The binder covers an extended surface of a family 28 glycosyl hydrolase from Amphibacillus marinus: exposed strand edges, the hydrophobic side chains between them, and a loop rich in glycine and arginine.

Target sequence: MLAPQFFVRLGNRGRGQDHPKPGSIRDIQISNIQASGAILPCIISGIRDKKIDHVTVKDLNIRYTGGGMDTVINTKIPDLPADYPEAVMFGRWLPSYGLFCRHISSLVLANINIWLDGDDPREAIELTDINHLSQHAIRINARS

Starting minibinder, 64 residues: MSKVIKIEAEDNTLFVDFSDGSELVIPLEPTEESIPIVRLTLENGDEFIFKAGRDGMKLTKRFD

Structure prediction before any mutation:
Amino acid sequence: MLAPQFFVRLGNRGRGQDHPKPGSIRDIQISNIQASGAILPCIISGIRDKKIDHVTVKDLNIRYTGGGMDTVINTKIPDLPADYPEAVMFGRWLPSYGLFCRHISSLVLANINIWLDGDDPREAIELTDINHLSQHAIRINARS
Amino acid sequence: MSKVIKIEAEDNTLFVDFSDGSELVIPLEPTEESIPIVRLTLENGDEFIFKAGRDGMKLTKRFD
């Protein structure tokens, strides 16, 4: 079954009644990601009108099978803020094969290791609409 | 200011609802090699740690 190793999506479906208990989120850290034979990229997506405030991804090690082709890659990805949040809601052929991030105020990527075992014309990582980006120890090992 | 009003986990998916009606959804896919971890840090310093596993997500609340 096709599933990304992680998928982070901010939507606005009008859910959630105001029952104030916890405070605002200061940081979302996703870590300890190891996989092989991966097909779908990991996704972190806010929406244009509400960005995800702060996300850290660390210690990611994923081997991707690839298999993208120029003729099927979808370069126009709508936000879909009212849609039900499923991993394939943005389609299968995203602009990157490994990590697709957009609409984020602060993104930290640390110790990210991505391998591509097959052919794929896409980049490993696609970042769009990121206000502040910090990258450390990013290693992309693709066949050429 | 968007405040968290609900944090819940179902299977290996973390749901966070905010006071402005928006929501954050984080599905995780564990593998034989690793158990993905999500750490949520709140403005007040509280931490919630979720570990995805074969038997579903486990929550550990840390008070700082």

The binder's third strand pairs with the target backbone around F7 and R9, and its fourth with the target stretch from R26 to S31. Below, residues are the binder's unless assigned to the target. All structures and effects are computed, not measured by experiment. Each mutant is built on the current lead, initially the starting design, and only improvements are carried forward.

## Mutant 1: G21L+V25W

In strand 3, G21 and V25 make backbone hydrogen bonds to target R15 and R9, respectively, and V25 touches target P85. After G21L+V25W, the binder is predicted to bind far more loosely. No reliable pose emerges. Crowding is a plausible cause, but either larger side chain could be responsible.

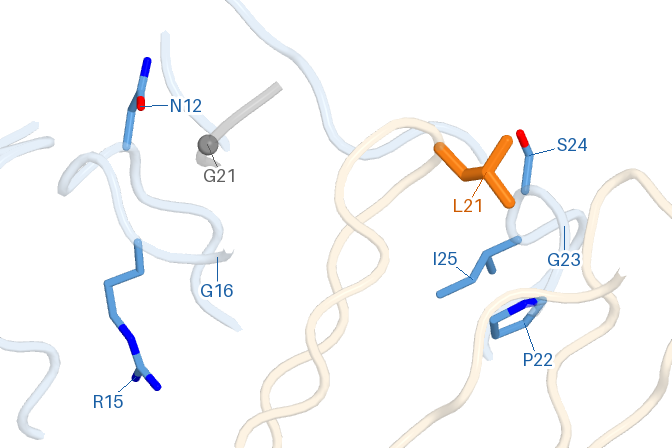
G21L laid onto the earlier pose near target N12, R15 and P22, with the old side chain gray, the new one orange and target residues blue. Throughout, dashed lines are the polar contacts of just the one model drawn; the text goes by what most predictions agree on, which may be fewer bonds.

## Mutant 2: I26V+L42A

I26 in strand 3 contacts target V8, and L42 in strand 4 rests against target P22 and I25. In predicted binding, I26V+L42A is a step backward. V26 keeps its contact, whereas A42 hardly reaches the target and F18 loses target L10 and I25, suggesting a loosened hydrophobic cluster.

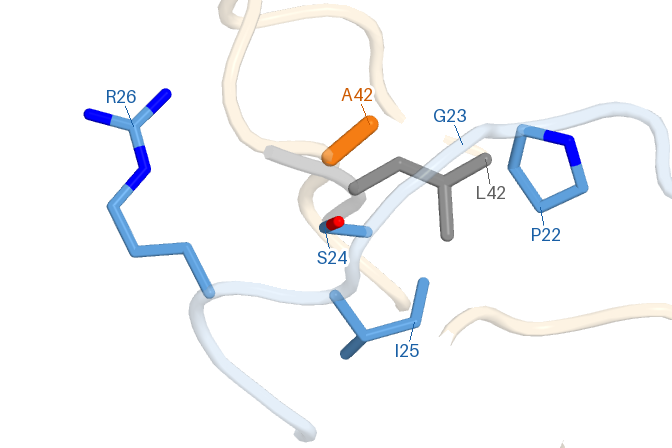
L42A beside target P22, S24 and I25.

## Mutant 3: E29V+E33L

Loop residue E29 lies against target Q5, while E33 only grazes target Q34 to S36. With E29V+E33L, the modelled hold on the target is essentially unchanged. L33 now contacts target Q34, and V29 preserves a backbone bond to target Q5, which probably needs no particular side chain.

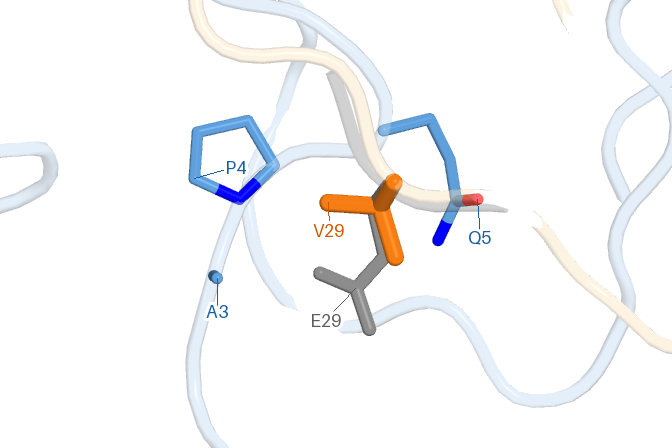
E29V beside target A3, P4 and Q5.

## Mutant 4: V25G+T41K

V25 touches target P85, and T41 in strand 4 pairs with the backbone of target R26 and D27. The computed affinity of V25G+T41K comes out about even with the current lead. G25 gives up the proline contact, while K41 leans on target D27. Both keep their backbone bonds, which may explain the tolerance.

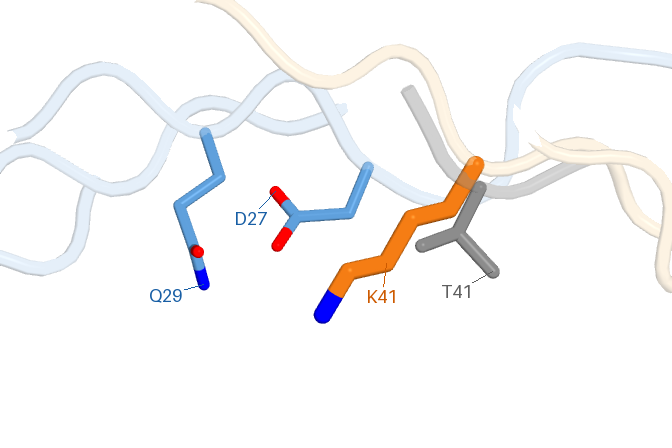
T41K beside target D27 and Q29.

## Mutant 5: S22A+L42V

S22 touches target N12 and hydrogen-bonds to target K50, while L42 covers target P22 and I25. Introducing S22A+L42V brings a decline in predicted binding. Both smaller residues make only glancing contact, and F18 loses target L10. The lost hydrogen bond, the thinner packing or both could account for it.

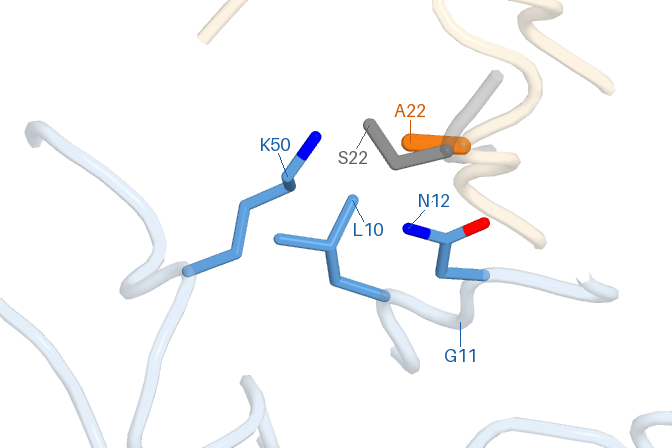
S22A beside target L10, N12 and K50.

## Mutant 6: S2L+V38I

Near the N terminus, S2 hydrogen-bonds to target S24 and K50; V38 in strand 4 skims target I28 to I30. Carrying S2L+V38I, the binder is expected to bind much as before. L2 retains the backbone bond to target S24, and I38 adds no real packing. The lost bond from position 2 to target K50 appears dispensable.

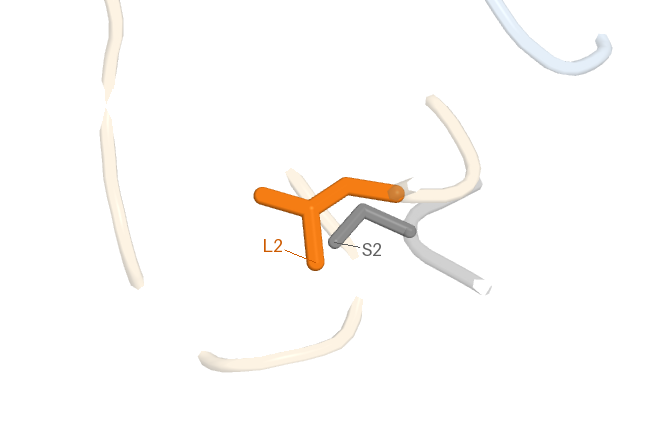
S2L, with the old binder laid onto the new pose and no target residue near enough to draw.

## Mutant 7: V38M+T41Y

V38 has little contact, and T41 engages target R26 and D27 through its backbone. After V38M+T41Y, the binder is predicted to bind more loosely. M38 reaches target I28 and I30, and Y41 lies across target R26, D27 and Q29. However, E23 loses its salt bridge to target R9 and L24 loses target V8, so added bulk on strand 4 may come at the expense of strand 3.

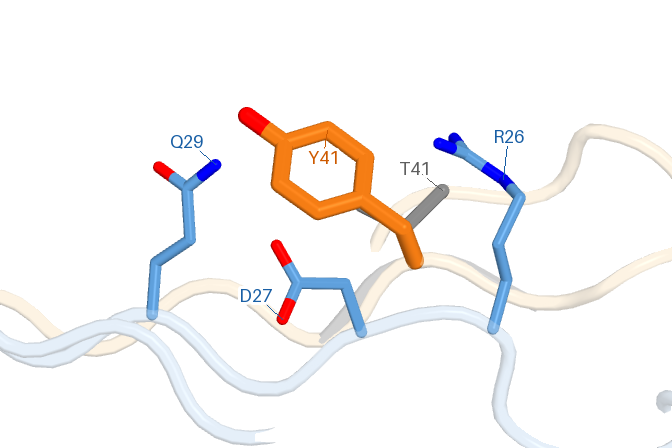
T41Y beside target R26, D27 and Q29.

## Mutant 8: F15K+G21D

F15 in strand 2 has no lasting target contact, and G21 bonds to the backbone of target R15. For predicted binding, F15K+G21D is neither a gain nor a loss. K15 stays off the interface, while D21 contacts target G14 and bonds to its backbone. Position 21 therefore seems not to require glycine.

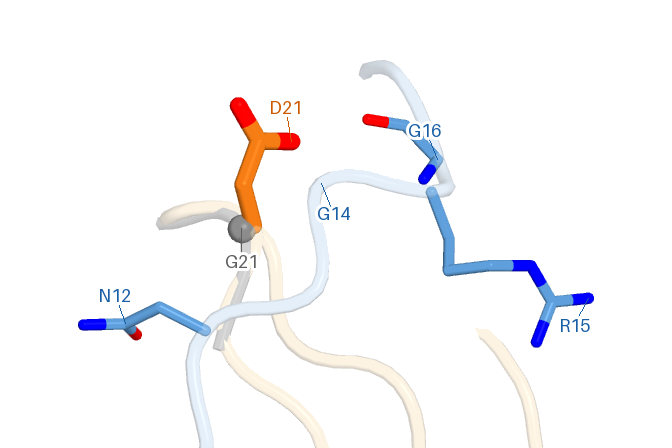
G21D beside target N12, G14 and R15.

## Mutant 9: F18D+V25Y

F18 in strand 2 sits against target L10 and I25, and V25 against target P85. With F18D+V25Y, the modelled hold loosens sharply, and no dependable pose remains. A carboxylate would suit that hydrophobic patch poorly. A large aromatic at position 25, also present in mutant 1, may contribute too.

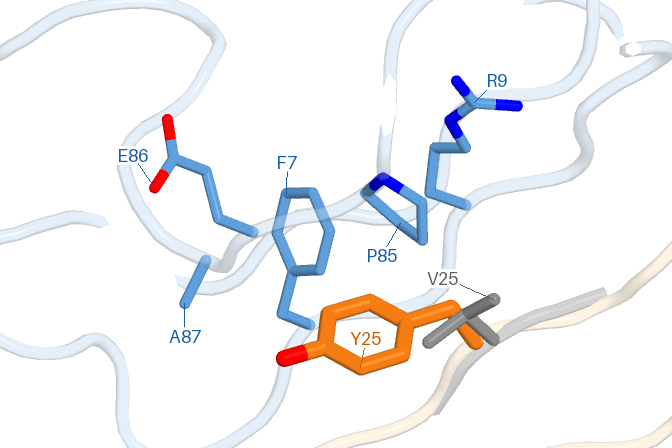
V25Y with target F7, R9 and P85.

## Mutant 10: D17Y+L28Q

D17 forms a salt bridge with target R15, and L28 at the end of strand 3 contacts target F6. The computed affinity of D17Y+L28Q falls behind the current lead. Y17 rests on the arginine without pairing its charge, Q28 disengages, and backbone bonds to target Q5 and F7 disappear. Polar glutamine may let this end of the strand fray.

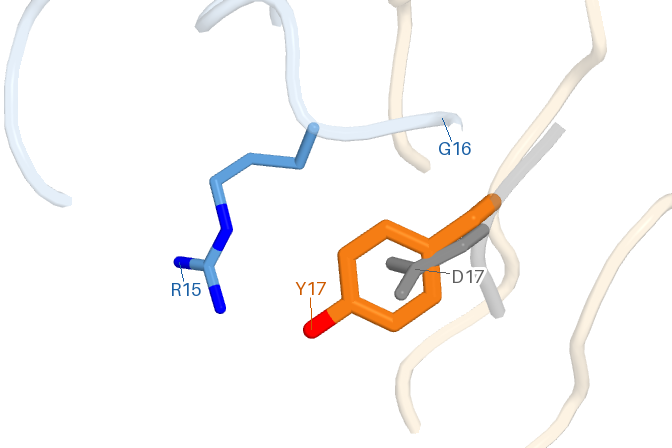
D17Y beside target R15 and G16.

## Mutant 11: L42H+E43A

L42 contacts target P22 and I25, while E43 in the following loop bonds to target S24 and forms a salt bridge with target R26. Introducing L42H+E43A lowers predicted binding. H42 touches target G23 instead, A43 keeps only its backbone bond to target S24, and F18 loses its packing. All the replacements of L42 accompany a decline, which suggests leucine matters, although none was tested alone.

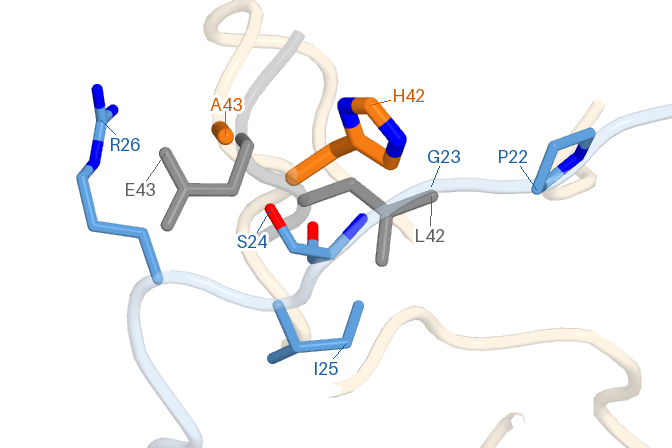
L42H+E43A beside target P22 through R26.

## Mutant 12: L28I+E29D

L28 and E29 contact target F6 and Q5, respectively. The L28I+E29D binder is expected to bind about as before. Both contacts persist, presumably because each mutation conserves the side chain's chemistry. The salt bridge from D17 to target R15 lapses without evident cost.

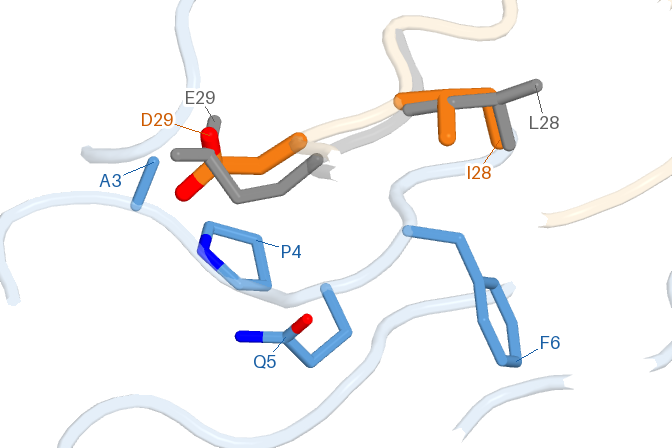
L28I+E29D beside target A3 through F6.

## Mutant 13: P27A+E33L

P27 in strand 3 touches target F7 and bonds to its backbone, while E33 only brushes target Q34 to S36. After P27A+E33L, the binder is predicted to bind tighter, and this mutant becomes the current lead. A27 keeps just the backbone bond, and L33 settles against target Q34 and A35. Since E33L brought no gain alongside E29V, removing proline from a paired strand is a plausible but unproven explanation.

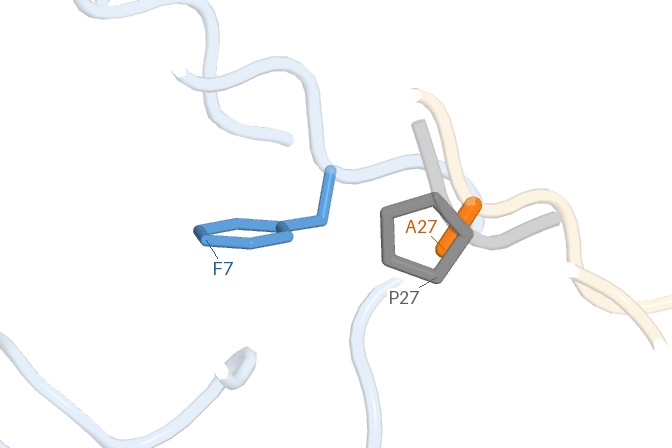
P27A beside target F7.

## Mutant 14: G21W+S22T

In the new lead, G21 bonds to the backbone of target G14 and R15, and S22 contacts target N12 and K50. In predicted binding, G21W+S22T is a large step backward, with no trustworthy pose. Given the outcomes with leucine and aspartate, position 21 may lack room for a bulky hydrophobic residue, though threonine's effect cannot be separated.

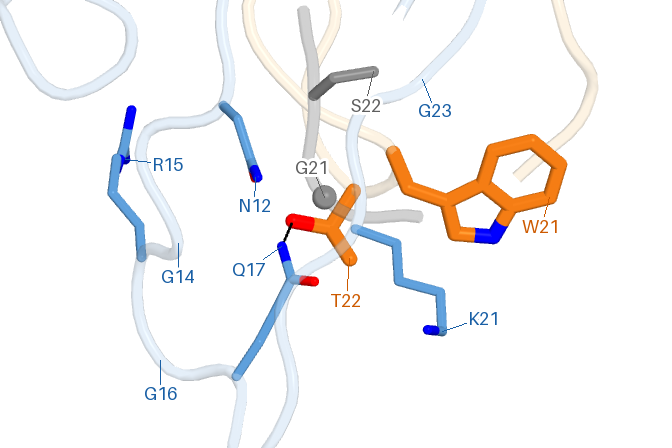
G21W+S22T with target N12, G14 and R15.

## Mutant 15: L33S+I35T

L33 lies against target Q34 and A35, and the backbone of I35 bonds to target N32. With L33S+I35T, the modelled hold stays about the same. S33 hydrogen-bonds to the backbone of target Q34, and T35 preserves the existing bond. In this loop, a polar contact can apparently stand in for a hydrophobic one.

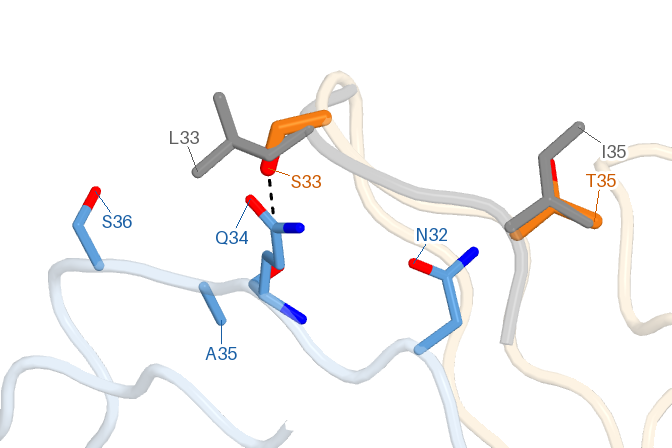
L33S+I35T beside target N32, Q34 and A35.

## Mutant 16: S22Q+E29Y

S22 hydrogen-bonds to target K50, and E29 touches target A3 and Q5. The computed affinity of S22Q+E29Y is roughly level with the current lead. Q22 loses that bond but still contacts target N12 and K50, while Y29 additionally reaches target P4 and A87. The gains and losses may cancel, or each may be minor.

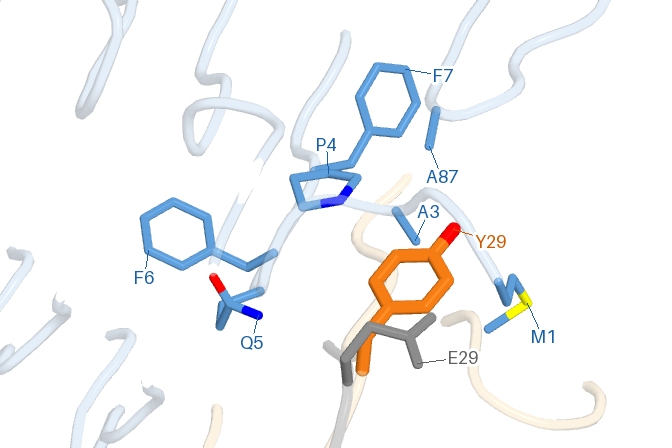
E29Y, from S22Q+E29Y, beside target A3, P4, Q5 and A87.

## Mutant 17: I5F+E29Y

I5 in strand 1 meets the target loop at G16, Q17 and H19, and E29 touches target A3 and Q5. Introducing I5F+E29Y yields no clear shift in predicted binding. F5 exchanges target H19 for P20, and Y29 again adds target P4 and A87. The tyrosine's wider footprint seems to be worth little.

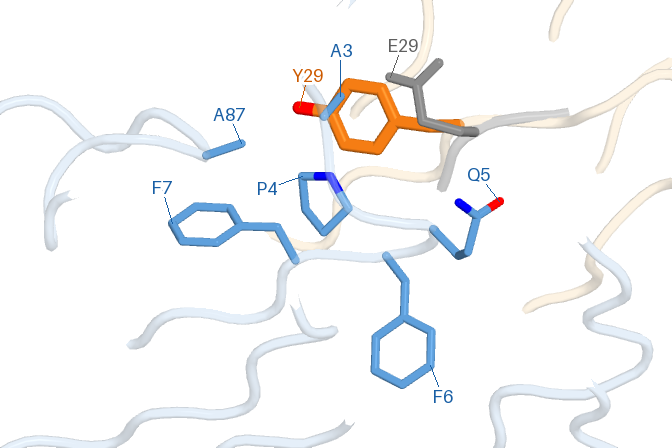
E29Y, from I5F+E29Y, beside target A3, P4, Q5 and A87.

## Mutant 18: A27I+M57I

A27 holds target F7 through a backbone bond alone, and M57 in strand 6 makes no persistent contact. Carrying A27I+M57I, the binder is predicted to bind more readily, and both mutations are kept. I27 retains the bond and nestles against target F7 and A87, while I57 remains off the interface. The strand-favoring, hydrophobic I27 is the likelier contributor, although no mutant isolates it.

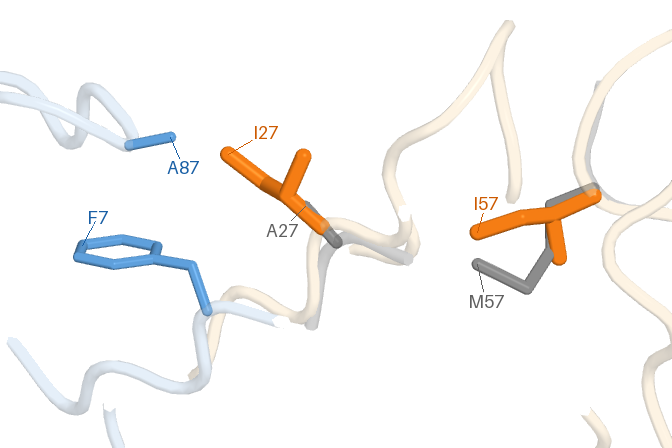
A27I+M57I, with target F7 and A87.

## What the target asks of a binder

The best design is mutant 18, which differs from the start by P27I+E33L+M57I. It is predicted to bind far better than the starting design, with a confidently modelled interface.

Final sequence: MSKVIKIEAEDNTLFVDFSDGSELVIILEPTELSIPIVRLTLENGDEFIFKAGRDGIKLTKRFD

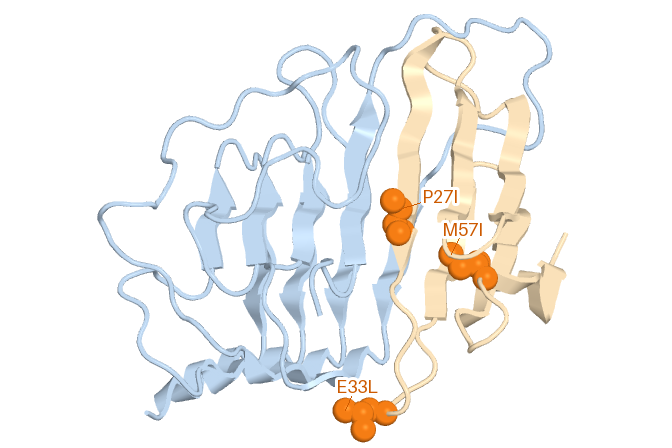
The final complex, with the target pale blue, the binder pale orange and side chains that differ from the start as orange spheres.

The predictions favor a binder whose third and fourth strands pair with the target backbone, supported by hydrophobic side chains: F18 on target L10 and I25, L24 and L40 on target I28, leucine at 42 on target I25, and leucine or isoleucine at 28 on target F6. At 27, facing target F7 and A87, isoleucine appears preferable to alanine or proline. The best design also retains polar links from D20 and S22 to target K50 and from E23 to target R9. Loop positions 29, 33 and 35 accept both polar and hydrophobic residues.

Because the mutations came in pairs, the cautions are inferences. The predictions disfavor bulky hydrophobic residues at 21, large aromatics at 25, a negative charge at 18, a polar residue at 28, smaller or polar residues at 42, and enlarging 38 and 41 together. Extra contact alone is no guarantee of better predicted binding; it seems most useful where it reinforces the paired strands without displacing their packing.